# Tuning a minibinder against a ComGF family protein

The target is a ComGF family competence protein from Paenalkalicoccus suaedae, or possibly one domain of it.

Target sequence: MLFIPLTLALLSTYSKATSNQVTTHQESVLFIDQLEKEVRESDTYVLRPREIEMTKNGQRIRYQLYQSRIRRQVNQAGHEIVLQNVDSIAYSLHPKGITIFIQSGTYSASYLLLTKVYFDS

Starting minibinder: DEELTAEQREIIGEIFEYINMINLVADDLDSDEAIKYWQEVQSMTLKAMESAKGNPNAYNRLKQLLRFVETTLKFLKKMKKKKKKKKKKSQ

All structures here are computed, not measured, as is every judgment of whether a mutation raises, lowers or preserves binding.

## Helix 3 and the target's strands

In trial 1, think of L65→W as a large downgrade to predicted binding. L65, on the binder's helix 3, rests against F101 on a target strand. With tryptophan there, the binder has no reliable placement on the target. The indole is also hydrophobic, so its bulk is the likely problem. The starting design remains the current lead.

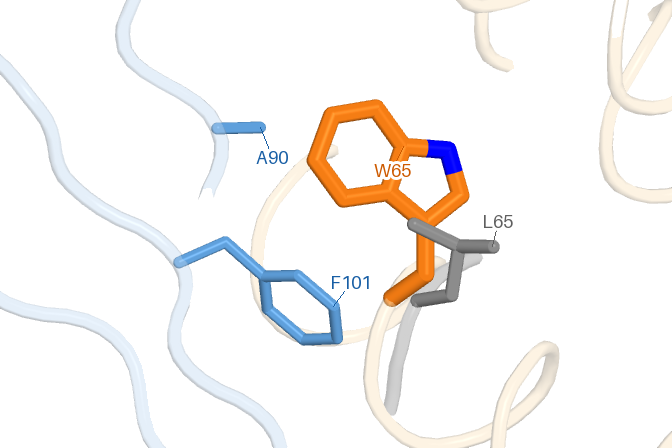
L65→W beside target A90 and F101, with the old side chain gray, the new one orange and target residues blue. Each close-up shows one of several predicted models, with close polar atoms joined by dashes; the text follows the consensus of the predictions, so the two can differ.

In trial 2, the binder carrying N57→S and F75→K is predicted to underperform the current lead. On helix 3, N57 only grazes target T106, while F75 lies against the target's loop residues H94 and P95. The variant yields no trustworthy complex. A charged lysine may suit that loop poorly, but the two effects cannot be separated, and neither mutation is kept.

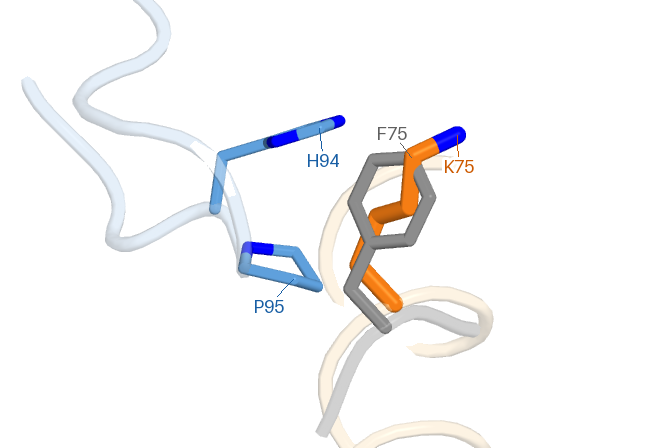
F75→K with target H94 and P95.

For trial 3, modeling suggests that with N20→Y and R61→T the binder loses much of its affinity. N20, on helix 1, touches target P49 and R50 and hydrogen-bonds to the R50 backbone. R61, on helix 3, forms a salt bridge with target D87 and hydrogen bonds with Q103 and G105. Tyrosine may crowd the first site, and threonine lacks the reach and charge for the second. Either could explain why no dependable pose emerges, and both are dropped.

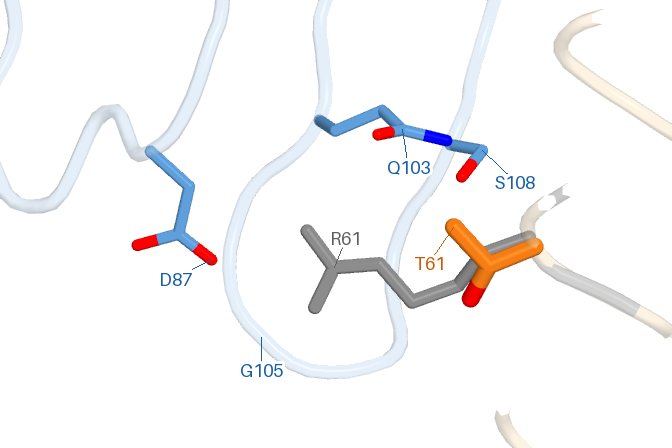
R61→T, with the variant laid onto the earlier design's pose, near target D87, Q103, G105 and S108.

When L65→T is applied in trial 4, contact with the target should weaken sharply. Threonine is shorter than leucine, partly polar and less comfortable in a helix, so it probably covers target F101 poorly. The variant cannot be placed with confidence, and leucine stays.

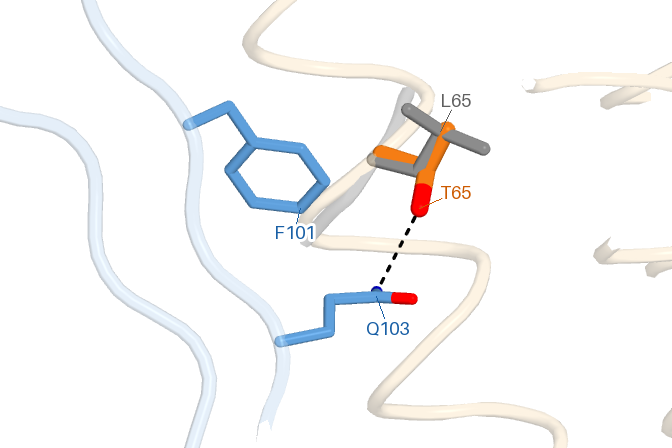
L65→T near target F101 and Q103.

## Helix 1 and the surface around F101

Trial 5 pairs I12→V with E17→Q, a combination computed to be unfavorable for binding. Both sit on helix 1, where I12 merely brushes target Q103 and E17 forms a salt bridge with target R50. No convincing complex results, and the pair is discarded. Losing the negative charge seems the likelier cause, although this trial alone cannot show it.

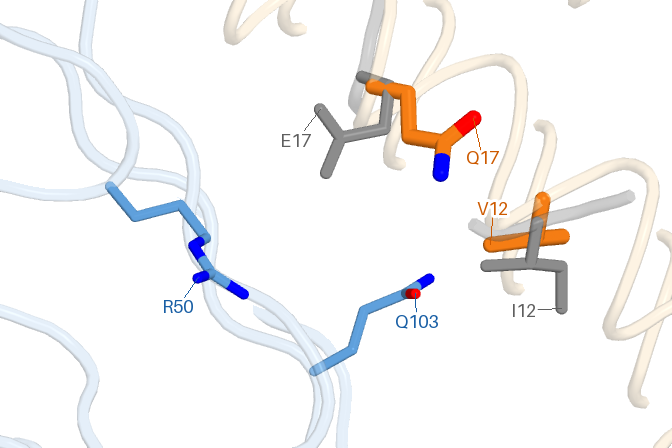
E17→Q and I12→V with target R50 and Q103.

Think of L65→G, in trial 6, as a severe downgrade to modeled binding. Glycine offers target F101 no side chain and may loosen helix 3. The pose is again uncertain, and the current lead stands. Together with tryptophan and threonine, this suggests that the site needs a hydrophobic side chain of about leucine's size.

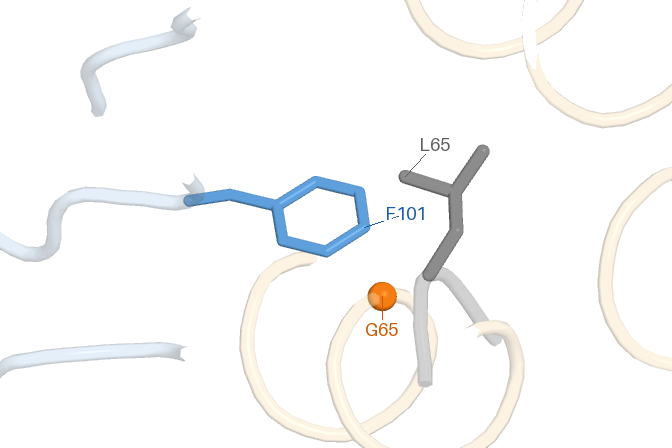
L65→G opposite target F101.

The binder carrying F16→H in trial 7 is expected to bind far less well than the current lead. From helix 1, F16 spreads across target S88, I89, A90, F101 and Q103. Histidine keeps a flat ring, but its nitrogens need hydrogen-bond partners and are costly to bury. That may be why the variant finds no credible binding mode. F16 is retained.

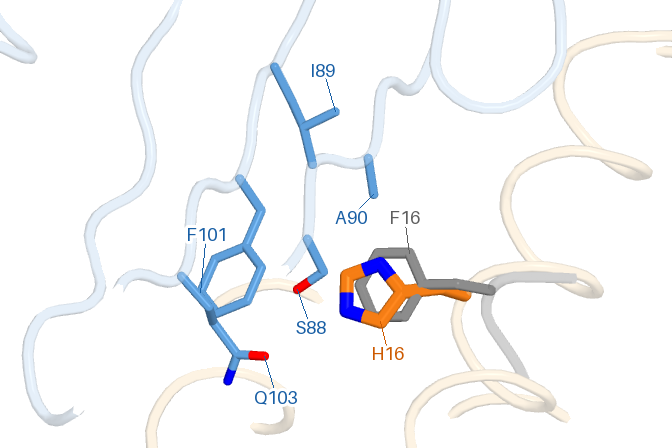
F16→H among target S88, I89, A90, F101 and Q103.

In trial 8, modeling suggests that L24→E gains the binder affinity. This helix 1 position leans on target P49 both before and after, so the contacts do not explain the gain. Possibly glutamate's methylenes are enough for the proline, while its carboxylate is better suited to nearby water. The E24 design becomes the current lead.

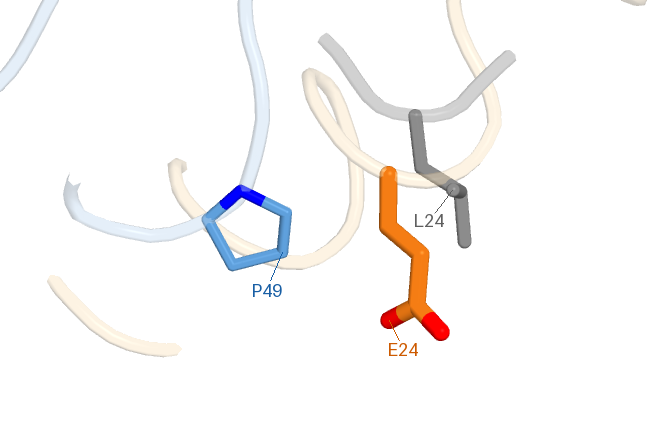
L24→E next to target P49.

When E17→D and N20→G are applied together in trial 9, contact with the target should strengthen greatly. The binder's D17 keeps the salt bridge to target R50 on a shorter side chain. G20 gives up the asparagine's hydrogen bond to the R50 backbone and only skims P49. Elsewhere, the backbone of binder G13 gains a hydrogen bond to R50, and binder R61 settles against target G105.

Smaller side chains may let helix 1 sit more snugly against the target's loop, though neither mutation can take the credit alone. Both join E24 in the current lead.

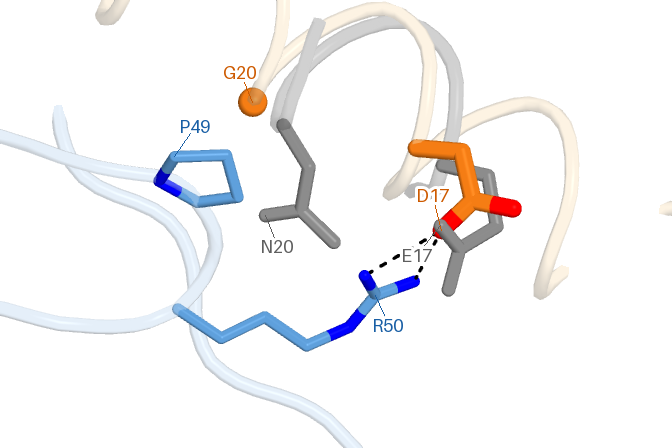
N20→G and E17→D with target P49 and R50.

## Helix 3 and the binder's loops

Trial 10 tests R61→Y, which is predicted to be strongly unfavorable for binding. The binder's arginine pairs with target D87, hydrogen-bonds to Q103 through its own backbone, and also bonds to the backbone of G105. Tyrosine cannot supply the charge, and the variant has no well-defined pose. Since threonine in trial 3 also lacks that charge, the salt bridge plausibly matters. R61 stays.

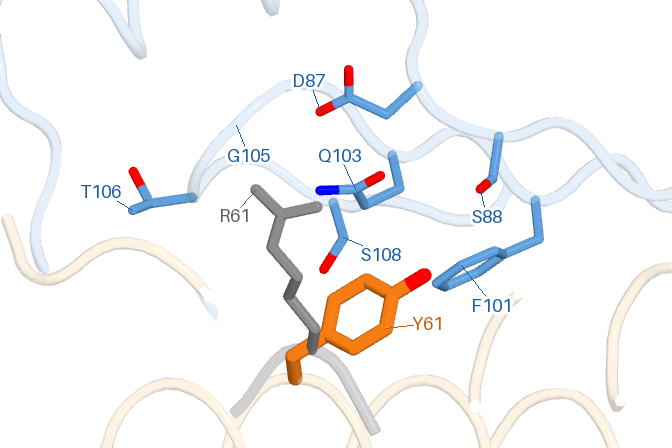
R61→Y surrounded by target D87, S88, F101, Q103, G105, T106 and S108.

Think of D1→E, in trial 11, as a neutral mutation for predicted binding. Neither acid makes lasting contact with the target from the binder's N-terminal loop, so an extra methylene has little to influence. The current lead is unchanged.

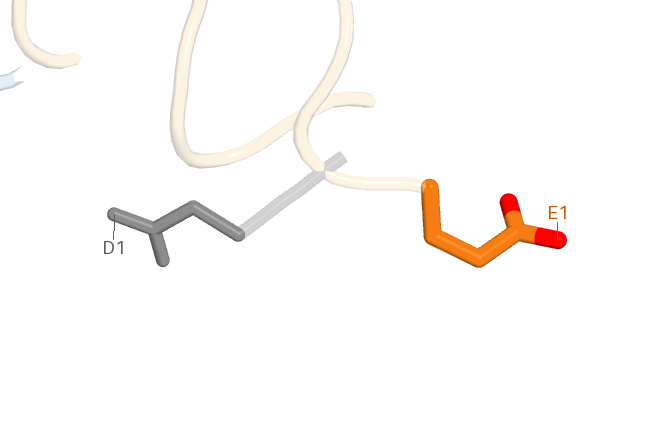
D1→E, with the old binder laid onto the new pose and no target residue close enough to draw.

In trial 12, the binder carrying T71→M matches the current lead in modeled binding. T71, on helix 3, has no persistent partner, whereas the longer methionine reaches target T99. A new contact need not bring a gain, perhaps because holding a flexible side chain still has its own cost. The mutation is not adopted.

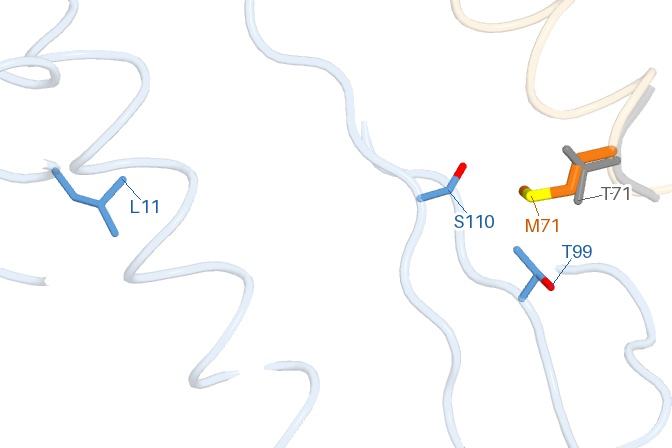
T71→M near target L11, T99 and S110.

For trial 13, modeling suggests that the binder gains affinity upon F75→N. Asparagine sits against target H94 and P95 just as phenylalanine does, so the contacts leave the reason open. A compact, neutral amide may suit this loop better than a large ring or the long, charged lysine of trial 2, although that lysine came with a second mutation. N75 is carried into the current lead.

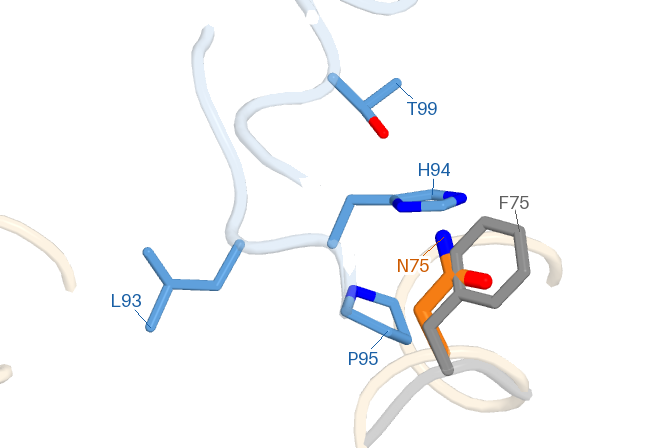
F75→N alongside target L93, H94, P95 and T99.

When D30→T is applied in trial 14, contact with the target should persist essentially unchanged. This binder loop position has no steady target partner with either residue, which probably explains why losing its charge matters so little. The current lead keeps D30.

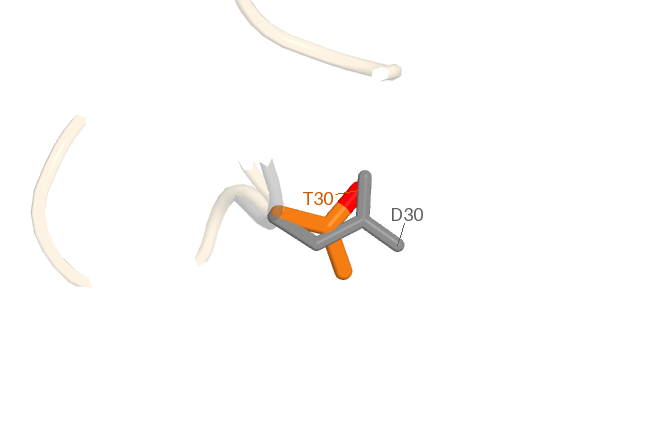
D30→T, with no target residue near enough to be drawn.

In trial 15, Q64→A is computed to be neutral for binding. On helix 3, Q64 touches target F101 and S108, and alanine keeps only the F101 contact. The outer part of the glutamine therefore seems to contribute little, in marked contrast to the side chain of its neighbor L65. Q64 remains in place.

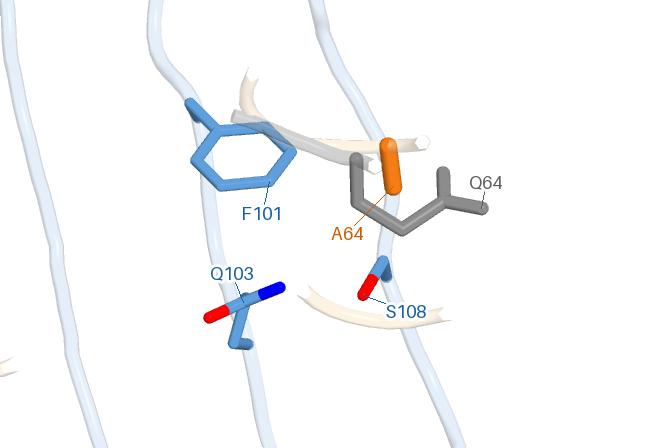
Q64→A facing target F101, Q103 and S108.

## The hydrophobic center and the rim

Think of F16→L with L65→I, in trial 16, as a downgrade to expected binding. The binder's I65 still meets target F101, but L16 retains only S88, losing I89, A90 and F101. Binder I19 also parts from target A90, while binder R61 picks up contact with target Q103.

The lost contacts cluster around position 16, suggesting that leucine cannot replace the broad phenyl ring. Isoleucine's different branching may contribute too, and neither mutation is kept.

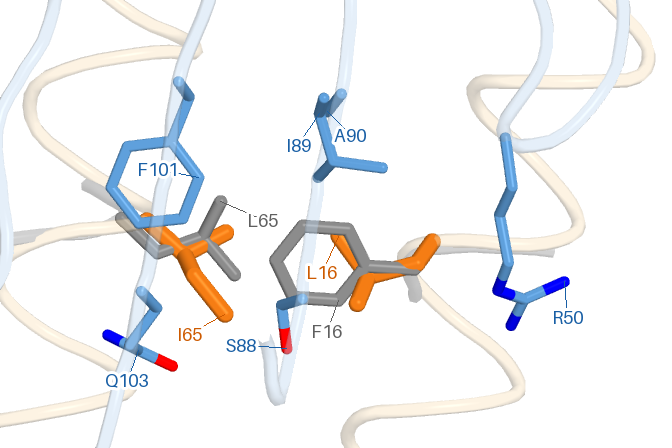
F16→L and L65→I with target R50, S88, I89, A90, F101 and Q103.

The binder carrying K82→R in trial 17 is predicted to bind about as well as the current lead. Both residues are long and positive, and both only just reach target P95 from the far end of helix 3. The swap changes little in chemistry or contact and is not carried forward.

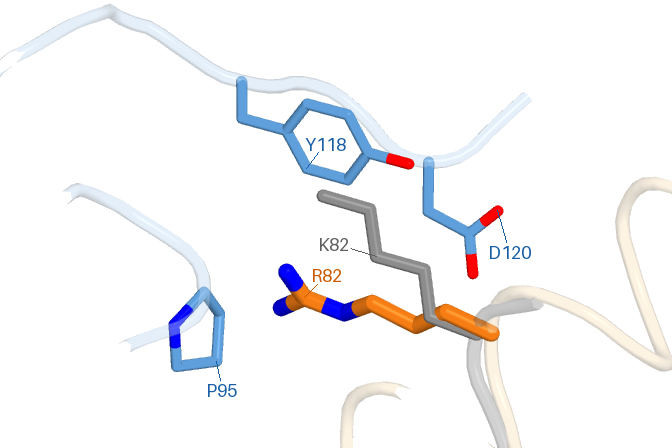
K82→R near target P95, Y118 and D120.

In trial 18, modeling suggests that the binder retains its affinity upon I12→V. Either side chain makes only glancing contact with target S88. This supports E17→Q as the cause of the loss in trial 5, with the caveat that the binder has changed since then. I12 stays.

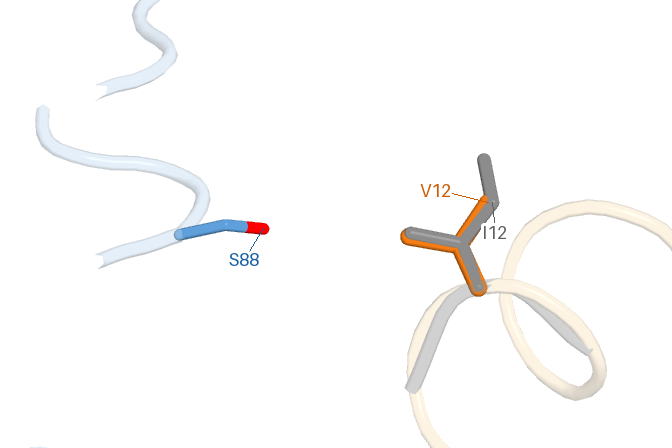
I12→V beside target S88.

When E2→A and N23→G are applied in trial 19, contact with the target should weaken. E2, in the binder's N-terminal loop, has a faint contact with target T106 that alanine loses. N23, on helix 1, rests on target L47 and hydrogen-bonds to the backbone of Y91, whereas G23 loses that bond and scarcely reaches L47. Position 23 is the likelier cause, though it is not tested alone. Both mutations are set aside.

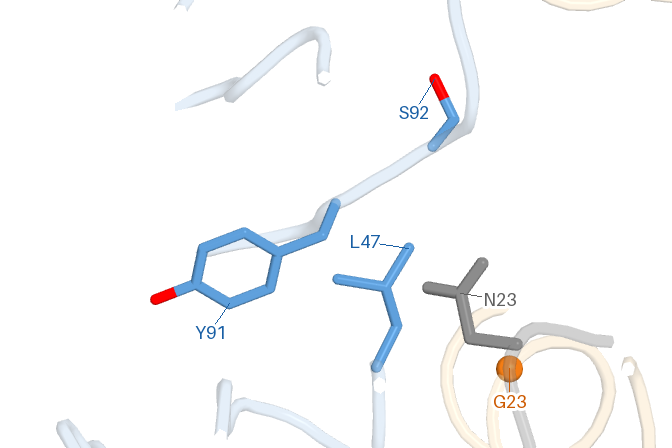
N23→G opposite target L47, Y91 and S92.

## What this target wants from a binder

The best design overall is the current lead from trial 13, carrying E17→D, N20→G, L24→E and F75→N. It is predicted to bind far better than the starting design, with a confidently modeled interface.

Final minibinder: DEELTAEQREIIGEIFDYIGMINEVADDLDSDEAIKYWQEVQSMTLKAMESAKGNPNAYNRLKQLLRFVETTLKNLKKMKKKKKKKKKKSQ

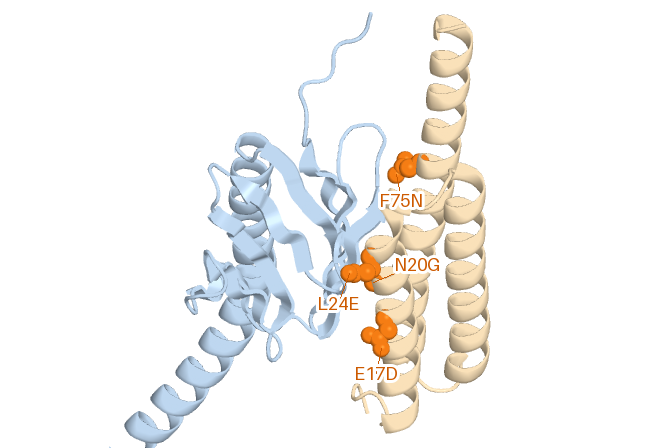
The whole final complex, with the target pale blue, the binder pale orange and side chains that differ from the start as orange spheres.

The predictions favor a closely fitted hydrophobic center over target A90 and F101, with phenylalanine at binder position 16 and leucine at 65. Binder I19 and F68 also cover this patch, and W38 and T72 meet target S92, though none of these is tested by mutation.

Around that center, the models favor matched polar partners: arginine at binder position 61 for target D87, an acid at 17 for target R50, and probably asparagine at 23 for the backbone of target Y91. Near the target's loops, they prefer small or polar residues. Binder D17 with G20, along with E24, suits the P49 and R50 loop, and N75 suits H94 and P95. Binder positions 1, 12, 30, 64, 71 and 82 accept the substitutions tried with no clear predicted gain or loss.

The predictions argue against a much larger, much smaller or polar residue at binder position 65, against replacing the phenyl ring at 16, and against removing the charge at 61 or, less certainly, at 17. They also caution against treating glycine as a general remedy, since it belongs to a favored pair at position 20 but to disfavored designs at 23 and 65.